Mutating a nanobody against a cupin domain from Gaiella sp.

The site on this cupin domain-containing protein from Gaiella sp. poses a mixed chemical problem. Its short strands and loops set acidic side chains beside small hydrophobic ones, with glycines that leave backbone exposed. A binder has to cover the nonpolar patches without stranding the polar groups next to them.

The target sequence is: MDVVDLITLEGRGPAWGAASEELNATLLVWREGEGQPDHVNEERDVALVALEGSGLLVVDGDEHALAAGTLAIVPRGANRSVVAGPDGLRCLTVHRRRGGLGLGDFRGARAGEQGGRG

The starting nanobody (VHH) is: QVQLVESGGGLVQAGGSLRLSCAASGSISSVSLDGWYRQAPGKQRELVATILGSRVTYYADSVKGRFTISRDNAKNTVYLQMNSLKPEDTAVYYCRHYVLLRGGSEDYWGQGTQVTVSS

Predicted starting complex, target first:
Amino acid sequence: MDVVDLITLEGRGPAWGAASEELNATLLVWREGEGQPDHVNEERDVALVALEGSGLLVVDGDEHALAAGTLAIVPRGANRSVVAGPDGLRCLTVHRRRGGLGLGDFRGARAGEQGGRG
Amino acid sequence: QVQLVESGGGLVQAGGSLRLSCAASGSISSVSLDGWYRQAPGKQRELVATILGSRVTYYADSVKGRFTISRDNAKNTVYLQMNSLKPEDTAVYYCRHYVLLRGGSEDYWGQGTQVTVSS
């Protein structure tokens, strides 16, 4: 079990990460102008929570300002990018853990998928 | 290759207004930090204003309430409206287009335009 203070962690880019059987969580710390270029996650929704600073999230061409306390749920299949503003951006992303499609009831490293995910 | 061209500088009396323009000649990212920096004689270049995308703006404390940055995406141009000008605003003003992407970056500067505010 991980209990961590996301505000005080030091780092740049992926500053911290943790995974469980179901979830991946990543703390991202970007300086001005850094971020993620346009990309698509075909398989997983991503929750993004802005913790500190400011930035811009673009989802399928629609702009969304990020400030401390902003939550966005970015659906799978959407084209998205994030760019940090002049005072940087500290944000948390959470998504379902990446794993192969599993069939049956096995638990562990595989996330089962028979028409459903999650 | 992208070139940024500033225009609109000049000499103006204190209390007056100027509008600077920065036009990009070429293809640039629509999601970027575009902004204005200035450098007075004997001083380091400093950030004046930045716009990220079309809706996130930042201003240096010394210009808040007097300067407004905006973008016209159809013209690929960024503007700085400068009102209530003071002699301490005298500087060369540079526009910048800036974004840092994995596998590629865009970081372009204009040549600068002089703004002189007489008392």

Residues are numbered sequentially along each chain, not by an antibody scheme. All structures and binding outcomes here are computed, and none is measured. Each trial mutates the baseline, meaning the best design so far, and is compared with it.

Trial 1 is S54R in CDR2, where the serine hydrogen-bonds to target E63 through both backbone and side chain. After S54R, the binder is predicted to gain affinity over the baseline. Arginine keeps the backbone bond and lies against E63, so a positive charge beside this acid is the likely benefit. Binder Y58 and L101 also pick up target S54 and E34, respectively. S54R is carried forward.

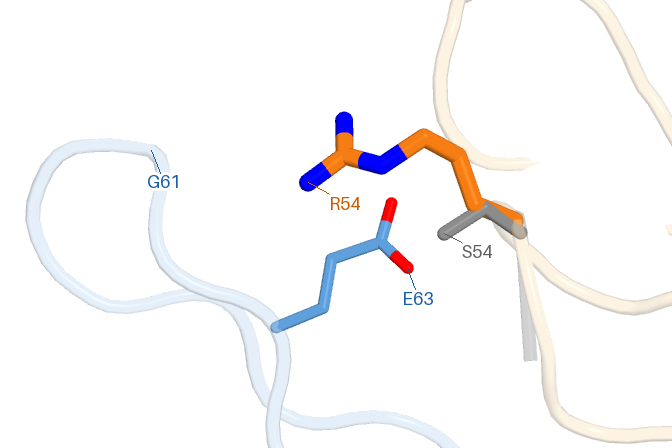
Binder S54R near target G61 and E63, with the old side chain gray, the new one orange and target residues blue. Each close-up shows one of several predicted models, with close polar atoms joined by dashes; the discussion ignores those that don't recur across predictions.

Trial 2 combines R55S and Y58E in CDR2 with Y98P in CDR3. R55 grazes target E63, Y58 hydrogen-bonds to target S54 and rests on S54, G85 and P86, and Y98 lies against target E32 and G33. According to the structural model, the combination decreases binding. No reliable pose emerges. An added acid on an acidic surface or a proline constraining CDR3 could be responsible, but the effects cannot be separated. The baseline stays.

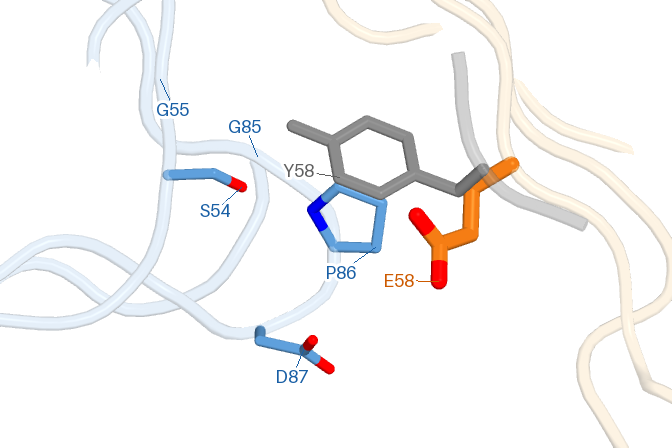
Binder Y58E with target S54, G55, G85, P86 and D87.

Trial 3 is S105T, at a CDR3 serine with no steady target contact. Compared with the baseline, S105T is predicted to reduce affinity. Threonine finds no steady contact either, while binder L100 loses target E34 and L101 loses E34 and G35. The added methyl may disturb the loop indirectly. The serine stays.

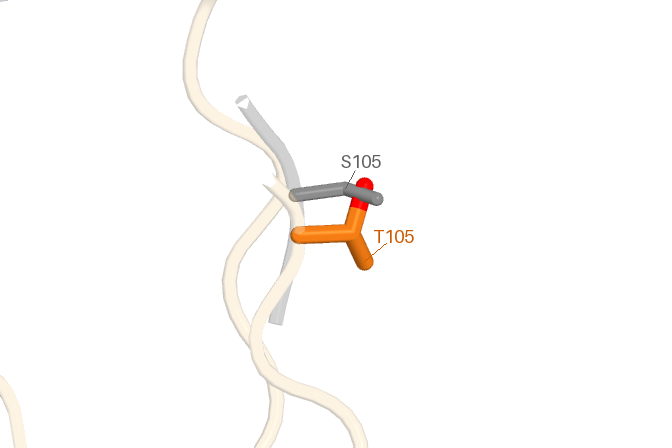
Binder S105T, with no target residue close enough to draw.

Trial 4 combines V31I in CDR1 with R55S and Y98K. V31 sits on target V58 and V83, R55 brushes E63, and Y98 covers E32 and G33. It would seem that these mutations leave predicted affinity higher. I31 lies along target S81, V82 and V83, K98 hydrogen-bonds to the backbone of E32, and S55 only brushes E63. Framework Y37 gains a hydrogen bond to E32 and framework L47 meets P86, although binder L100 loses its backbone bond to G33. Fuller strand packing and a cation near E32 are both plausible benefits, but neither is isolated. All three mutations enter the baseline.

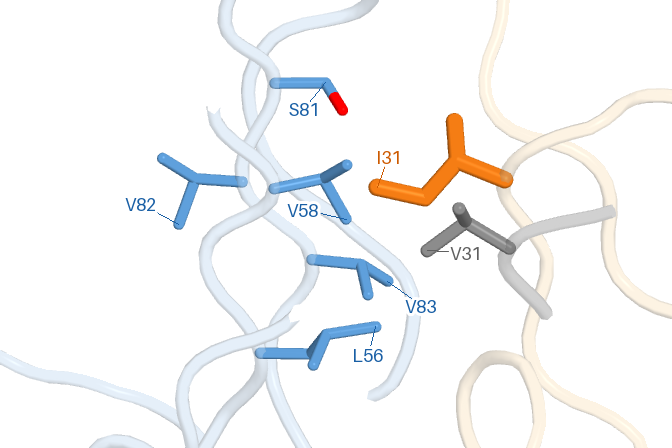
Binder V31I with target L56, V58, S81, V82 and V83.

Trial 5 is L100Y in CDR3, where leucine lies along the target stretch from E34 to P37. The binder bearing L100Y is predicted to underperform the baseline by a wide margin. It has no dependable pose, which suggests that this stretch accommodates leucine but not a longer, rigid ring. L100 stays.

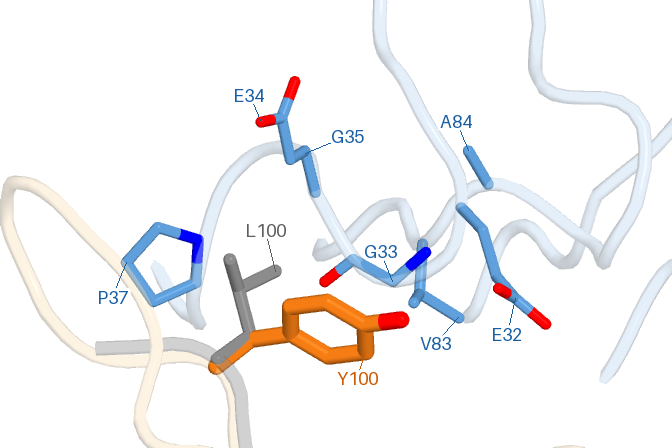
Binder L100Y, superimposed on the baseline pose, with target residues including G33, E34, G35, P37 and V83.

Trial 6 pairs L101G with R102E in CDR3. L101 just reaches target P37, and R102 lightly touches P37, D38 and H39. The predicted effect on the binder's hold is a much looser grip. Neither replacement makes steady contact, and binder I31 loses target S81 and V82. Glycine may slacken the loop, and glutamate may be repelled by target D38. Both mutations are dropped.

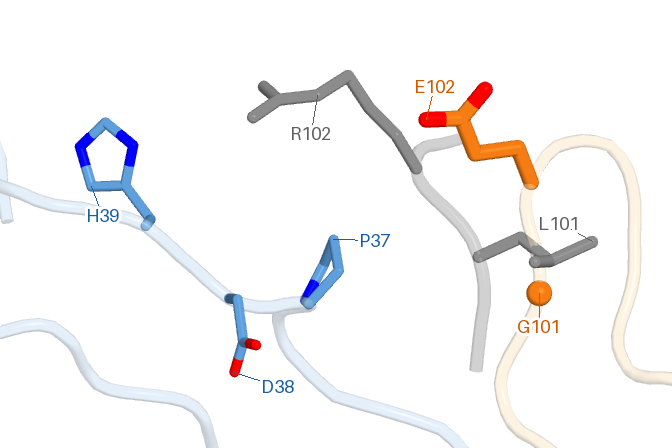
Binder L101G and R102E with target P37, D38 and H39.

Trial 7 is Y58G, removing a ring that rests on target S54 and P86. After Y58G, the binder is expected to lose affinity relative to the baseline. Glycine has no steady contact and the pose shifts: binder L100 and L101 find new contacts, while I31 slips off target S81 and V82. A side chain against P86 probably helps seat the binder. The mutation is not kept.

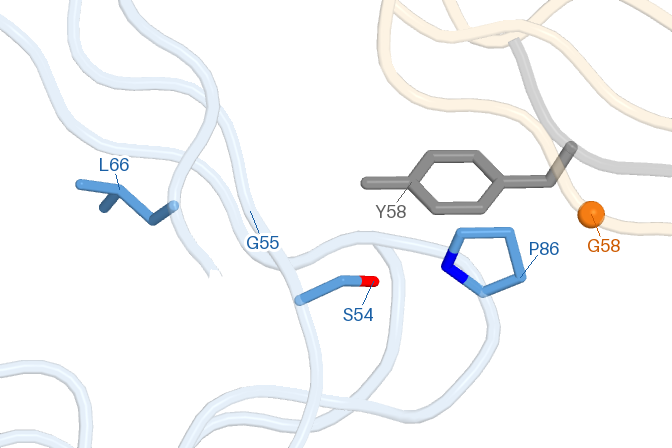
Binder Y58G with target S54, G55, L66 and P86.

Trial 8 pairs D34T in CDR1 with S105T. Neither original residue touches the target steadily. According to the structural model, the pair increases binding. T34 still makes no steady contact, but T105 rests on target G33 and hydrogen-bonds to its backbone. Binder K98 forms a salt bridge with E32 and S55 gains a backbone bond to E63, while L33 and K98 leave G33. Removing an acid may help the binder approach an acidic site. However, S105T alone was unfavorable on an earlier baseline, so its value may depend on D34T or on the trial 4 mutations. Both threonines are carried forward.

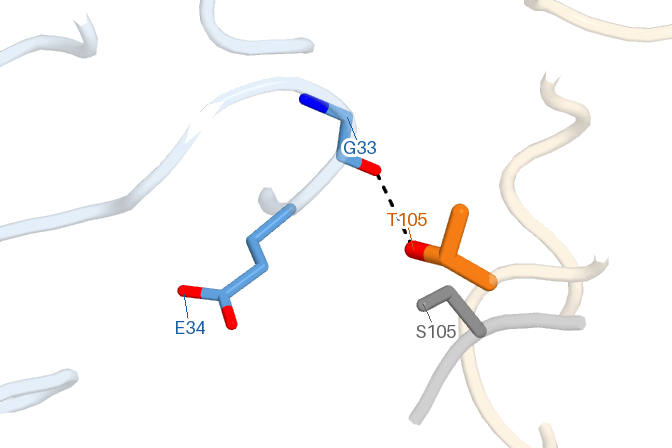
Binder S105T with target G33 and E34.

Trial 9 is I31L, at an isoleucine touching target L56, S81, V82 and V83. Compared with the baseline, I31L is predicted to reduce affinity. Leucine keeps S81 and reaches P37, but gives up L56, V82 and V83. The two side chains are isomers, so the position of the branch probably decides the fit. I31 stays.

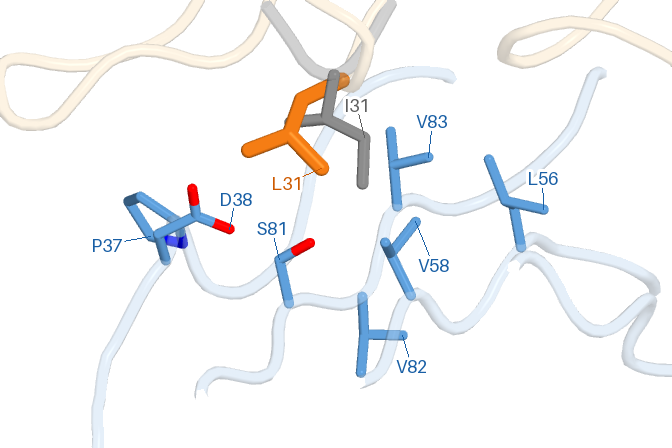
Binder I31L with target residues including P37, L56, S81, V82 and V83.

Trial 10 restores two starting residues with I31V and S55R. I31 covers the same patch around target V83, and S55 hydrogen-bonds to E63 through backbone and side chain. It would seem that the pair leaves predicted affinity lower. Valine only skims target D38, S81 and V83, and arginine keeps just the backbone bond to E63. Thinner packing, the lost side-chain bond or both could account for this. The baseline stays.

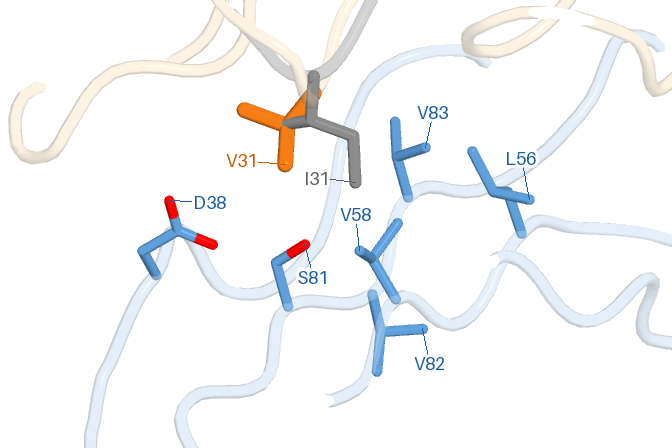
Binder I31V with target residues including D38, S81, V82 and V83.

Trial 11 is Y58M, again replacing the ring on target S54 and P86. The binder bearing Y58M is predicted to fall far below the baseline. Methionine retains only P86. Elsewhere, binder R54 loses its salt bridge with E63 and its hydrogen bond to the backbone of G61, and I31 loses target L56. A flexible side chain may brace CDR2 poorly. The mutation is dropped.

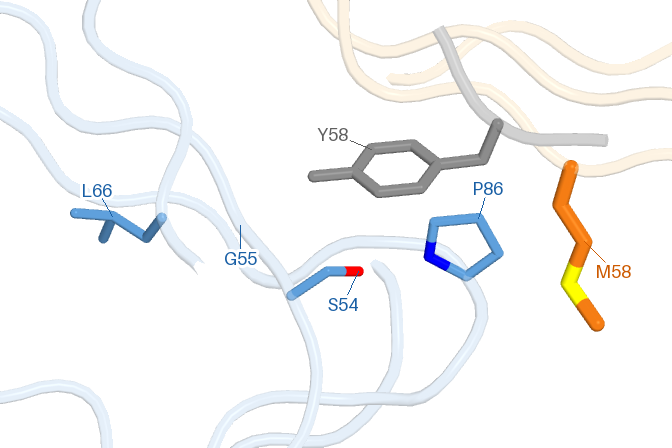
Binder Y58M with target S54, G55, L66 and P86.

Trial 12 pairs G53D in CDR2 with L101V. G53 grazes target L56 and E63, and L101 grazes P37. The modelled effect on the binder's hold is a far looser grip. No convincing pose is found. Aspartate would add bulk and negative charge close to E63, a plausible cause, although the valine may contribute. Neither is kept.

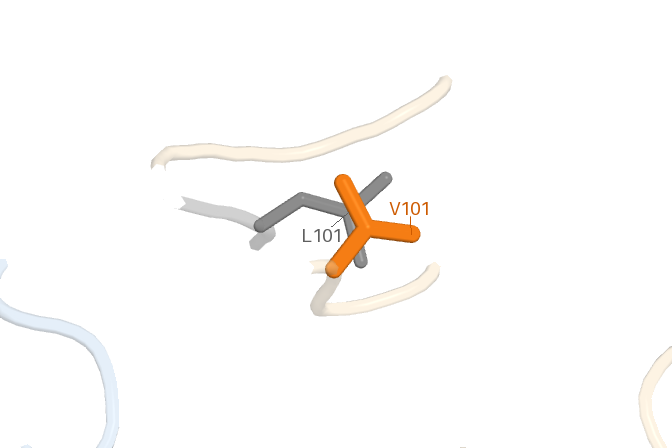
Binder L101V, superimposed on the baseline pose, with no target residue close enough to draw.

Trial 13 pairs L52T in CDR2 with T105Q. L52 rests on target G55, L56 and G85, and T105 touches G33 and bonds to its backbone. After these mutations, the binder is expected to show a large loss in affinity. Its placement becomes uncertain. Threonine would cover the nonpolar patch less well, and glutamine may be too long for the close approach to G33, but neither is tested alone. The baseline stays.

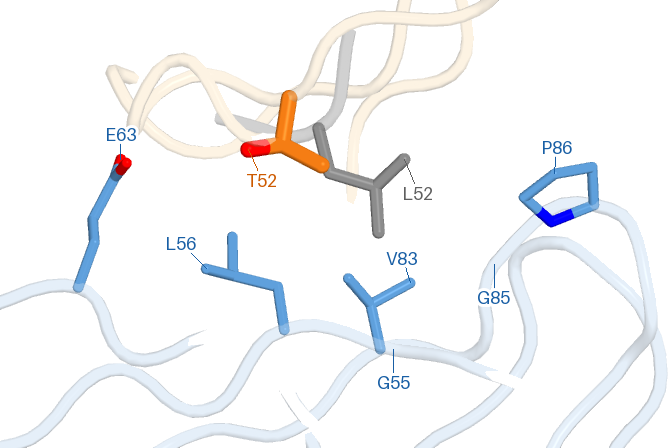
Binder L52T, superimposed on the baseline pose, with target residues including G55, L56, V83 and G85.

Trial 14 is Y58I, at the tyrosine lying on target S54 and P86. According to the structural model, Y58I increases binding. Isoleucine touches only P86, just as methionine did, so the contacts do not explain their opposite outcomes. A compact, branched side chain may sit more firmly on the proline than tyrosine or methionine, while supplying the packing that glycine lacks. Y58I enters the baseline.

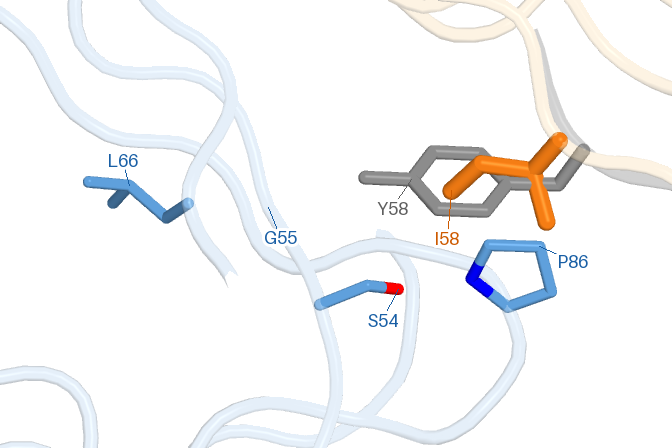
Binder Y58I with target S54, G55, L66 and P86.

Trial 15 is L101I, at the leucine that just reaches target P37. Compared with the baseline, L101I is predicted to reduce affinity. Isoleucine touches P37 just as lightly, but binder L100 loses target V83 and R102 loses P37. Branching next to the backbone may reshape the loop and displace these neighbors. L101 stays.

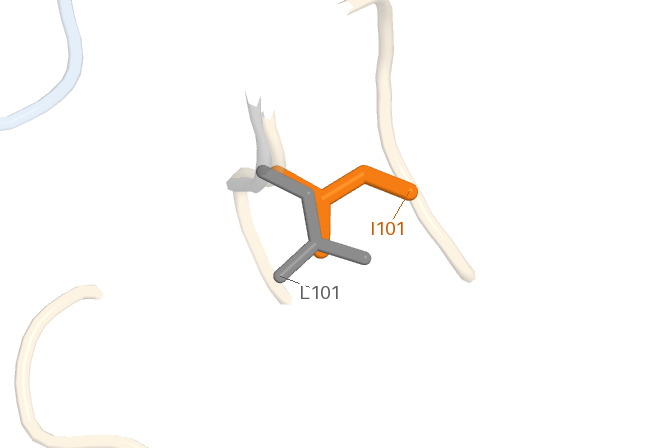
Binder L101I, with no target residue close enough to draw.

Trial 16 is R96K, at a CDR3 arginine that forms a salt bridge with target E32. It would seem that R96K leaves predicted affinity lower. Lysine keeps the bridge, but binder Y37 loses its hydrogen bond to E32 and I31 loses target S81 and V83. Arginine's broad guanidinium group may organize this region in a way that charge alone cannot. R96 stays.

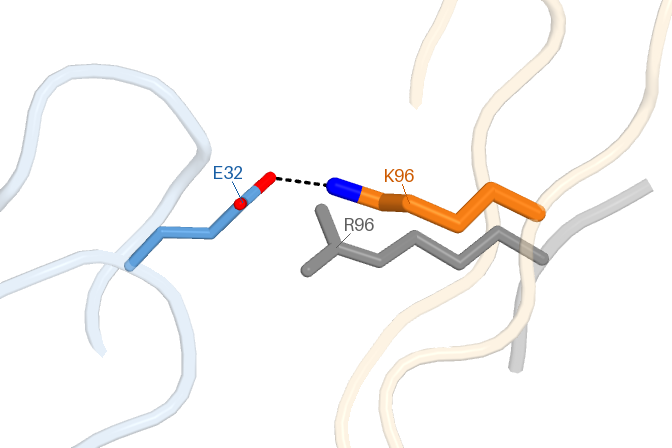
Binder R96K with target E32.

The best design overall comes from trial 14 and carries V31I, D34T, S54R, R55S, Y58I, Y98K and S105T. It is predicted to bind far better than the starting nanobody, and its interface is modelled with confidence.

Its sequence is: QVQLVESGGGLVQAGGSLRLSCAASGSISSISLTGWYRQAPGKQRELVATILGRSVTIYADSVKGRFTISRDNAKNTVYLQMNSLKPEDTAVYYCRHKVLLRGGTEDYWGQGTQVTVSS

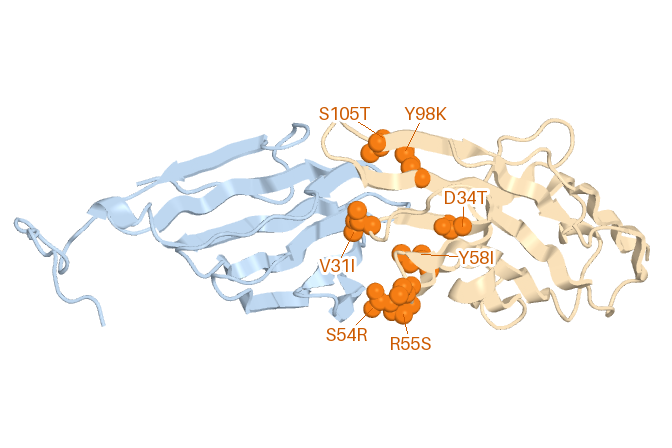
The final complex, with the target pale blue, the binder pale orange and side chains that differ from the start as orange spheres.

The predictions favor a binder that supplies cations and hydrogen bonds to target E32 and E63. At E32, these come from binder R96, preferred to lysine, together with K98 and framework Y37. At E63, they come from binder R54, which also reaches the backbone of target G61, and S55.

The nonpolar contacts favor aliphatic side chains of particular shapes. Binder I31 fits the target strand from S81 to V83, L52 covers G55 and L56, and L100 lies along E34 to P37. Binder I58 rests on target P86 alongside L47 and T50. Leucine is preferred to isoleucine at binder 101 despite little direct contact, and T105 suits target G33 only in the later background that includes T34.

The predictions disfavor leucine at binder 31, glycine or methionine at 58, and tyrosine at 100. Every variant that adds an acid, at binder 53, 58 or 102, also fares worse, although each carries other mutations. Even a swap that preserves size or charge can cost contacts elsewhere, so each is best judged across the whole modelled interface.